Shaping a nanobody against a bacterial antibiotic biosynthesis monooxygenase

A strand valine, approached by both aromatic and small side chains of the binder, marks our site on the target, a bacterial antibiotic biosynthesis monooxygenase. The binder is a 118-residue nanobody. All structures and outcomes here come from computer prediction, not from measurement at the bench.

Target sequence: MTGAAPARFYLSGRLLCASSDEAEIVARHLTEHICLSRAESGCLSFEVTQEGDPLVWRVEECFTDRAAFELHQTRARASDWGRATSAIARVYESWEAQAEDPGAEISG

Starting nanobody: QVQLQESGGGLVQAGGSLRLSCAASAADFTFKLMGWYRQAPGKERAAAAAATNNGYTWAADSVKGRFTISRDNAKNTVYLQMNSLKPEDTAVYYCAALGPDSWYFTYWGQGTQVTVSS

Computed backbone of the complex, before any changes:
Amino acid sequence: MTGAAPARFYLSGRLLCASSDEAEIVARHLTEHICLSRAESGCLSFEVTQEGDPLVWRVEECFTDRAAFELHQTRARASDWGRATSAIARVYESWEAQAEDPGAEISG
Amino acid sequence: QVQLQESGGGLVQAGGSLRLSCAASAADFTFKLMGWYRQAPGKERAAAAAATNNGYTWAADSVKGRFTISRDNAKNTVYLQMNSLKPEDTAVYYCAALGPDSWYFTYWGQGTQVTVSS
Repeated sequence: MTGAAPARFYLSGRLLCASSDEAEIVARHLTEHICLSRAESGCLSFEVTQEGDPLVWRVEECFTDRAAFELHQTRARASDWGRATSAIARVYESWEAQAEDPGAEISG
Repeated sequence: QVQLQESGGGLVQAGGSLRLSCAASAADFTFKLMGWYRQAPGKERAAAAAATNNGYTWAADSVKGRFTISRDNAKNTVYLQMNSLKPEDTAVYYCAALGPDSWYFTYWGQGTQVTVSS
């Protein structure tokens, strides 16, 4: 029996902009938000990409554990990103899984 | 205390239709966002559709064209019309609503089972 690391924390979902103004806010703040998020020691991956619908942004995040995600959440809400995007609707799901058991093959 | 109650689930044959309803009780405000999530056996819970209080709707690619979300803001109720159902739509369906000043859905229903048989 190998000792297991804590379960990783995954988040997937979408930012749903209600207008082009909201999409512009996302685009304006996104590069810094990604950079700061990826710099967190508990952040394993962090992707935000605009979909074919320009008002929709796909979000995929992975953290070493739930505690790492909660620290990320605290920083992000207090950041310029958090203040600027606070009104934008978020349709997210999250789960925990061991590293060798895959969120890797989420069919889309 | 806000509570969400789903109804309308059940057993249906492939190609059939169901309409889910979710009513929020004890809320004296209109939710900015309401939605439907589903969890199939052995899978992660995933968003299926969402609707804002001002008429914008979104549906996941796997159900777009088959599922239609709608809301009655006066009743704090969200609906999911599910057409052309497939066995892979079999899941527990959860209603969700966004609390005030929240980034994430705060209120969740208990879930209603939808089973699609061949």

Numbering runs sequentially along each chain, with no antibody scheme. The valine is target V91, and at the start binder A50, W58 and F105 rest against it. The nanobody's framework meets target Y92, E93 and W95 along the same strand, while CDR3 reaches the helical residues Q73, A76 and R77. Each round makes one mutation in the working design, meaning the best design so far.

1. The T52L variant is predicted to engage the target far more strongly than the starting nanobody. In CDR2, T52 has no lasting contact with the target, whereas leucine settles against target A18. Binder L33 also gains target V91, and binder Y56 trades its contact with target L16 for a hydrogen bond to D53. A longer, nonpolar side chain probably suits this hydrophobic patch, although the neighbouring shifts may contribute. T52L enters the working design.

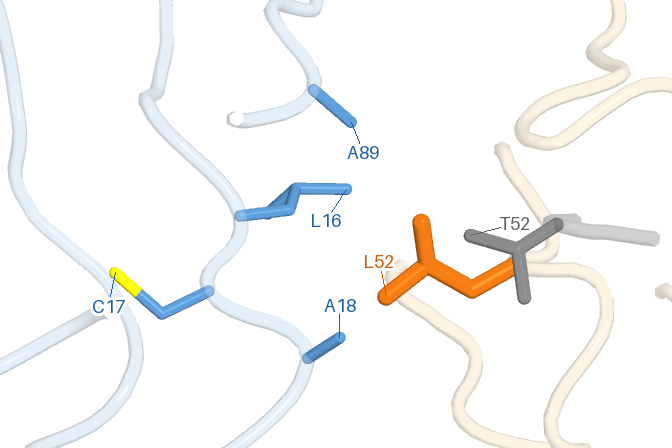
T52L is shown with the old side chain in gray, the new one in orange, and target L16, C17, A18 and A89 in blue. Each close-up shows one of several predicted models, with close polar atoms joined by dashes; the discussion ignores those that don't recur across predictions.

2. The D101Y variant is modelled to bind about as tightly as the working design. This CDR3 aspartate makes a backbone hydrogen bond with target R77, while the tyrosine finds no regular partner, and binder A50 slips off target V91. The position appears to tolerate a large ring without profiting from it. We keep D101.

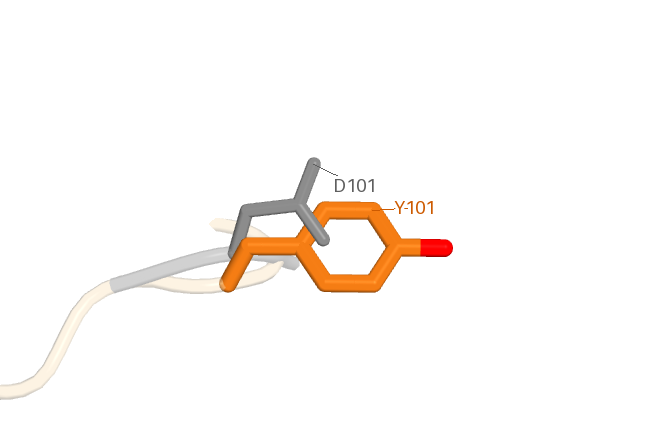
The D101Y mutation is shown, with no target residue near enough to be drawn.

3. Y104M is expected to lower affinity for the target. In CDR3, Y104 lies against target Q73 and Y92 and forms a hydrogen bond with Q73. Methionine still reaches Y92 but gives up Q73 entirely. Its flexible, nonpolar chain seems to replace only part of what a ring with a polar group provides, so the mutation is dropped.

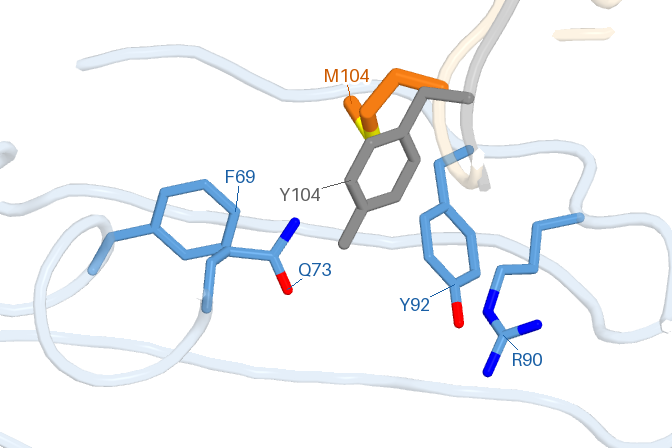
Y104M is shown among target F69, Q73, R90 and Y92.

4. N54F leaves the nanobody a far weaker binder in the prediction. N54, in CDR2, makes a hydrogen bond to the backbone of target A18. A phenylalanine side chain cannot form such a bond and needs more room, either of which could matter. The variant cannot be placed reliably on the target, however, so its contacts are unknown. N54 stays.

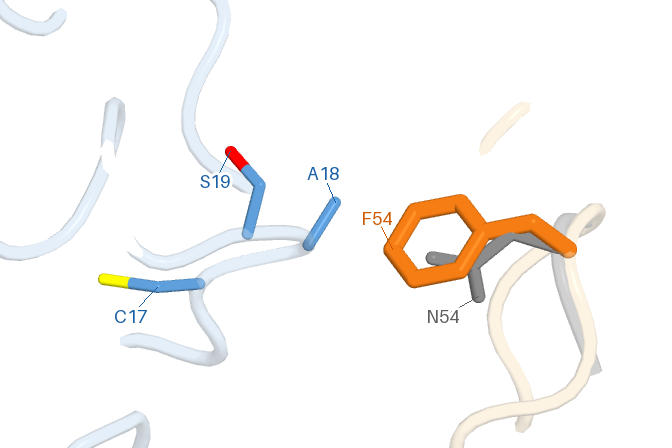
The N54F variant is laid onto the earlier design's pose, beside target C17, A18 and S19.

5. The W103F variant is computed to engage the target much less strongly than the working design. This CDR3 tryptophan spans target A76, R77, G82 and R90. Phenylalanine keeps G82 and R90 and adds S86, but lets go of A76 and R77. The smaller ring presumably cannot bridge from those helical residues to the strand, and a new contact between binder L98 and target A89 does not compensate. We retain W103.

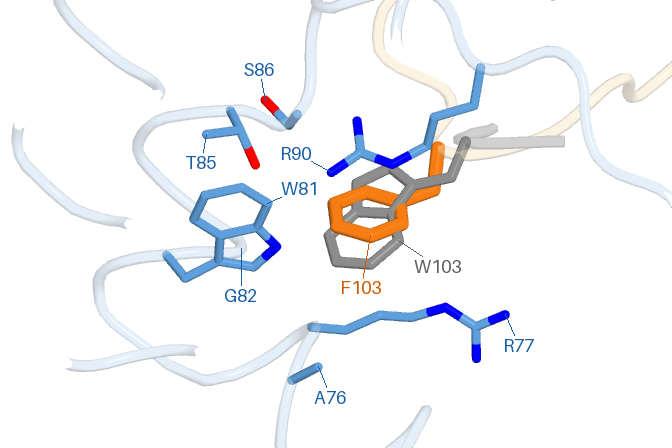
W103F is shown with target residues including A76, R77, G82, S86 and R90.

6. The W58Y variant is predicted to bind far less tightly than the working design. In CDR2, W58 covers target R14, L16 and V91. Tyrosine holds on to R14 and L16 and even adds a hydrogen bond to R14, but both it and binder A50 lose V91. The likely lesson is that a new hydrogen bond need not repay lost nonpolar packing. W58 remains.

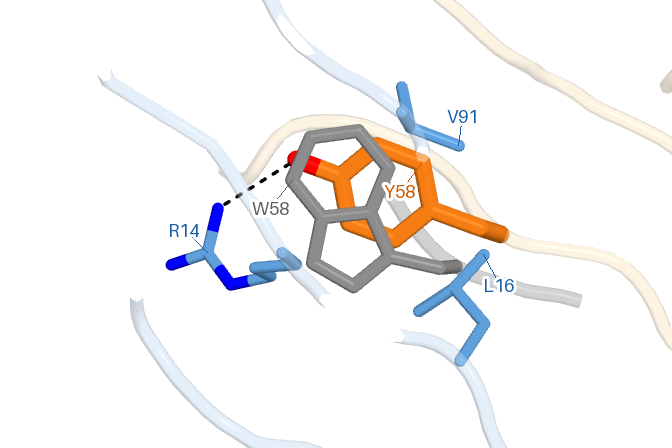
W58Y is shown beside target R14, L16 and V91.

7. F105D is expected to lower affinity sharply. F105, in CDR3, rests on target V91, whereas aspartate holds no stable contact. Binder A47 loses its backbone hydrogen bond to target E93, and binder A50 and W103 part from V91 and A76 respectively. Binder Y37 gains V91 and binder Y104 gains R77, without rescuing the design. A short, charged side chain is probably a poor partner for valine, and the mutation is discarded.

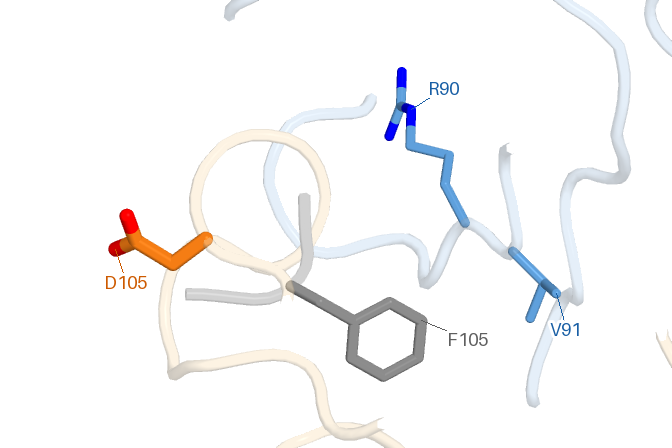
F105D is shown next to target R90 and V91.

8. Y104A leaves a much weaker predicted binder. Alanine reaches neither target Q73 nor Y92, both of which the tyrosine touches. Elsewhere, binder S102 gains hydrogen bonds to the backbone of target S86 and I88, and target V91 gains binder Y37 but loses A50. Since methionine keeps Y92 and costs less, bulk that reaches Y92 appears valuable. The working design is unchanged.

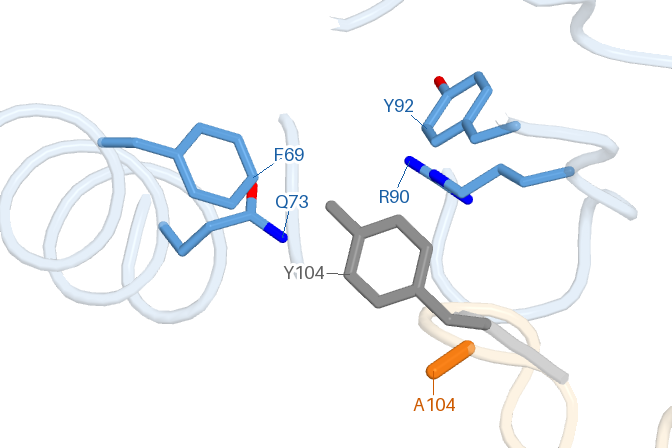
Y104A is shown with target F69, Q73, R90 and Y92.

9. The L33R variant is modelled to engage the target far less strongly than the working design. L33, in CDR1, nestles against target A89 and V91. Arginine would bring a long, charged side chain to this nonpolar spot, where shedding its water would be costly. That remains an inference, because the variant yields no trustworthy arrangement of the complex. We keep L33.

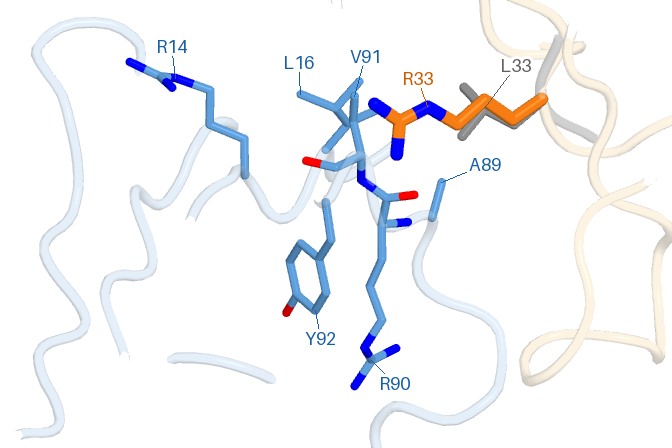
The L33R variant is laid onto the earlier design's pose, near target residues including L16, A89 and V91.

10. The F105W variant is computed to bind much less tightly than the working design. Like phenylalanine, tryptophan touches target V91, and it adds a hydrogen bond to the backbone of target Y92. However, binder L33 and A50 both lose V91. The larger ring may win its own contacts by disturbing the fit around it. F105 stays.

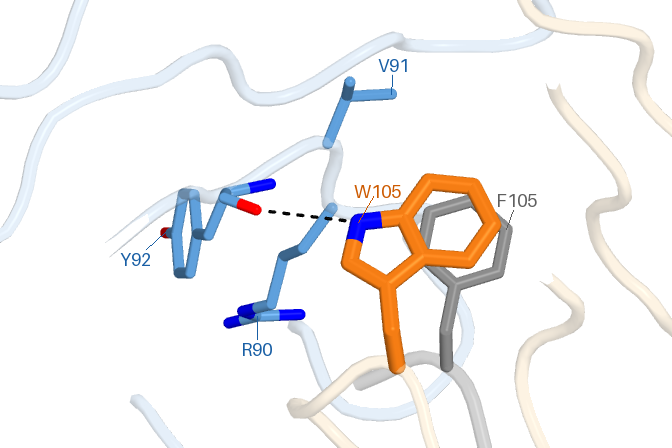
F105W is shown alongside target R90, V91 and Y92.

11. Y104H is expected to reduce affinity greatly. Histidine forms a hydrogen bond with target R77 in place of the tyrosine's contacts with Q73 and Y92. In the framework, binder Y37 stops packing against target Y92, and binder A47 loses its bond to E93. New contacts from binder L98 to target A89 and from binder S102 to the S86 backbone fall short. A smaller, more polar ring apparently cannot fill this position, and we discard it.

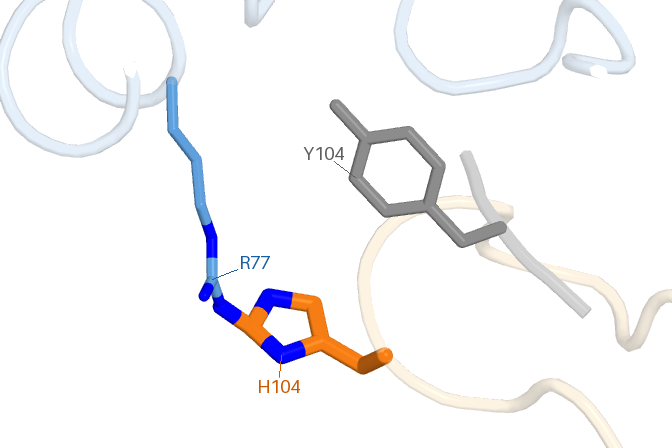
Y104H is shown with target R77, the old binder laid onto the new pose.

12. F105Y leaves the nanobody a far weaker binder by prediction. Tyrosine adds only a hydroxyl group, yet the contact with target V91 disappears and nothing replaces it. The hydroxyl may lack room or a polar partner, though the contacts alone do not explain so large a penalty. We keep the phenylalanine.

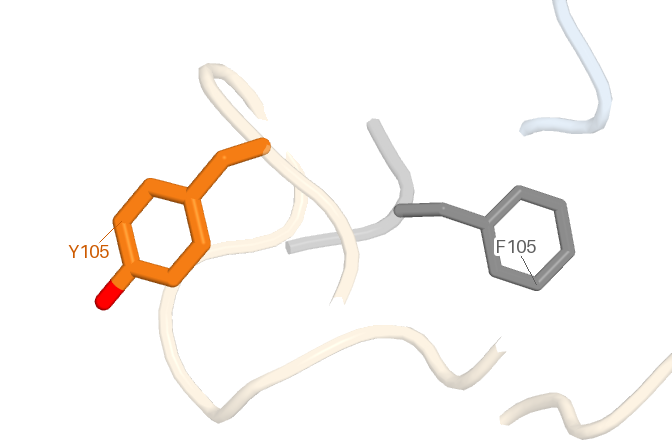
F105Y is shown with the old binder laid onto the new pose and no target residue close enough to draw.

13. The A50F variant is predicted to engage the target much less strongly than the working design. At this CDR2 position, alanine and phenylalanine both touch target V91. With the ring present, binder L33 loses V91, binder Y37 no longer packs against target Y92, and binder L52 leaves target A18. The extra bulk plausibly props the surfaces apart, so A50 is retained.

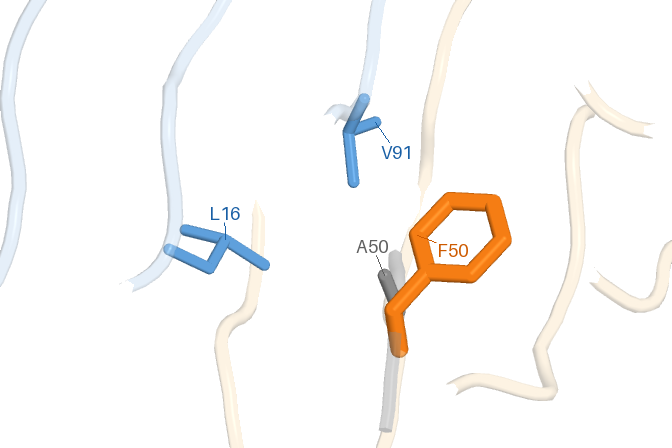
A50F is shown beside target L16 and V91.

14. The F105L variant is modelled to bind far less tightly than the working design. No dependable binding geometry emerges, so we cannot tell whether leucine preserves the phenylalanine's contact with target V91. Together with the aspartate, tryptophan and tyrosine results, this suggests that the position needs a particular size and shape as well as nonpolar character. The mutation is dropped.

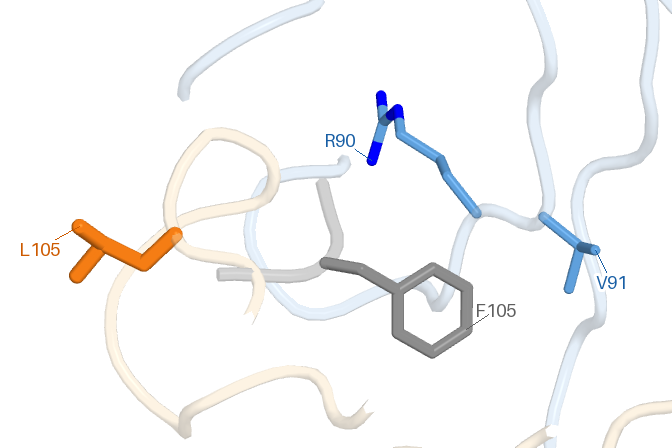
The F105L variant is laid onto the earlier design's pose, next to target R90 and V91.

15. Y56R is expected to raise affinity for the target. Binder Y56, in CDR2, forms a hydrogen bond with target D53 and leans on target V56. Arginine instead makes a salt bridge with D53 and lies along target A18 and L55, although binder Y37 loses its packing against target Y92. A positive tip on a long aliphatic stem probably suits an acidic residue with nonpolar neighbours. Y56R joins T52L in the working design.

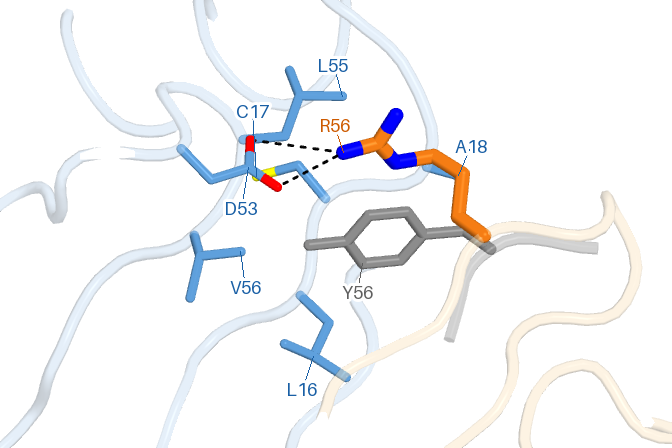
Y56R is shown with target residues including A18, D53, L55 and V56.

16. Y104W leaves the nanobody a stronger predicted binder. Tryptophan preserves the tyrosine's hydrogen bond to target Q73 and its contact with Y92, and extends to target L11 and F69. Nearby, binder L98 meets target A89, binder D101 forms a salt bridge with R77, and binder S102 bonds to the S86 backbone. Binder W58 and W103 give up V91 and G82 respectively. The indole seems to fill a hydrophobic recess more fully while still offering a hydrogen bond donor. Y104W is carried forward.

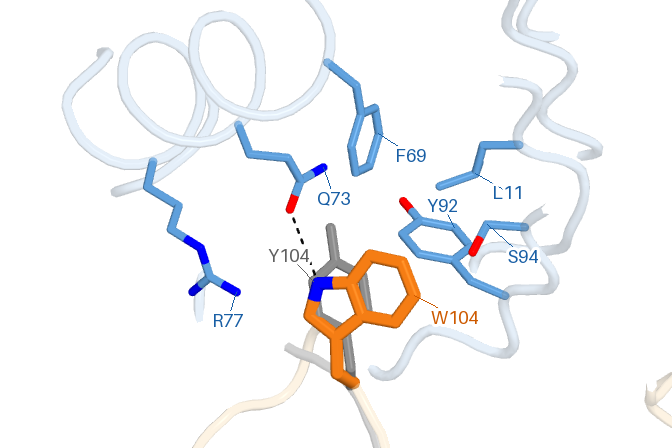
Y104W is shown among target L11, F69, Q73, R77, Y92 and S94.

The best design overall combines T52L, Y56R and Y104W. It is predicted to bind far better than the starting nanobody, and its interface is modelled with confidence.

Final nanobody: QVQLQESGGGLVQAGGSLRLSCAASAADFTFKLMGWYRQAPGKERAAAAAALNNGRTWAADSVKGRFTISRDNAKNTVYLQMNSLKPEDTAVYYCAALGPDSWWFTYWGQGTQVTVSS

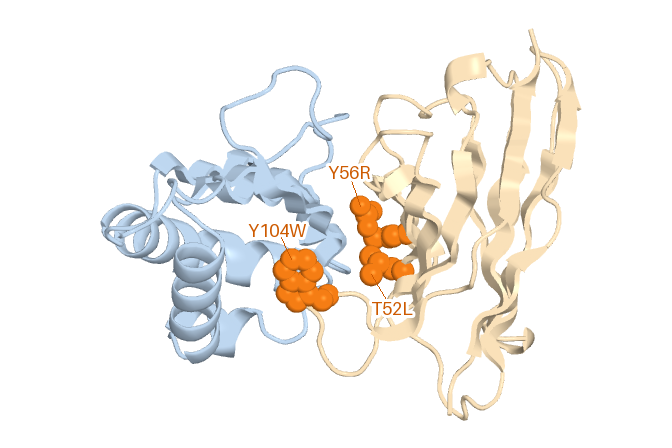
The whole final complex is shown with the target in pale blue, the binder in pale orange, and the side chains that differ from the start as orange spheres.

What does this target want from a binder? In CDR3, the predictions favor a run of specific aromatic residues. Tryptophan at binder position 103 spans from target A76 and R77 to R90. Tryptophan at 104 reaches target L11, F69 and Y92 while bonding to Q73. Phenylalanine at 105 covers target V91 and fares far better than every replacement tried.

In CDR1 and CDR2, they favor leucine at binder position 33 against target A89, leucine at 52 against L16 and A18, and tryptophan at 58 over R14 and L16, with position 50 kept small. Polar side chains do well where a partner awaits them, as binder N54 does at the backbone of target A18 and binder R56 does at target D53. Binder K32, Y37, E44, A47, L98 and S102 also touch the target in the final model, but no mutation tests them.

The predictions argue against placing charge beside target V91, adding bulk at binder positions 50, 54 or 105, and shrinking the aromatic residues at 58, 103, 104 or 105. They also warn against judging a mutation by a new hydrogen bond alone, since W58Y, F105W and Y104H each gain one, lose packing, and are predicted to bind far more weakly.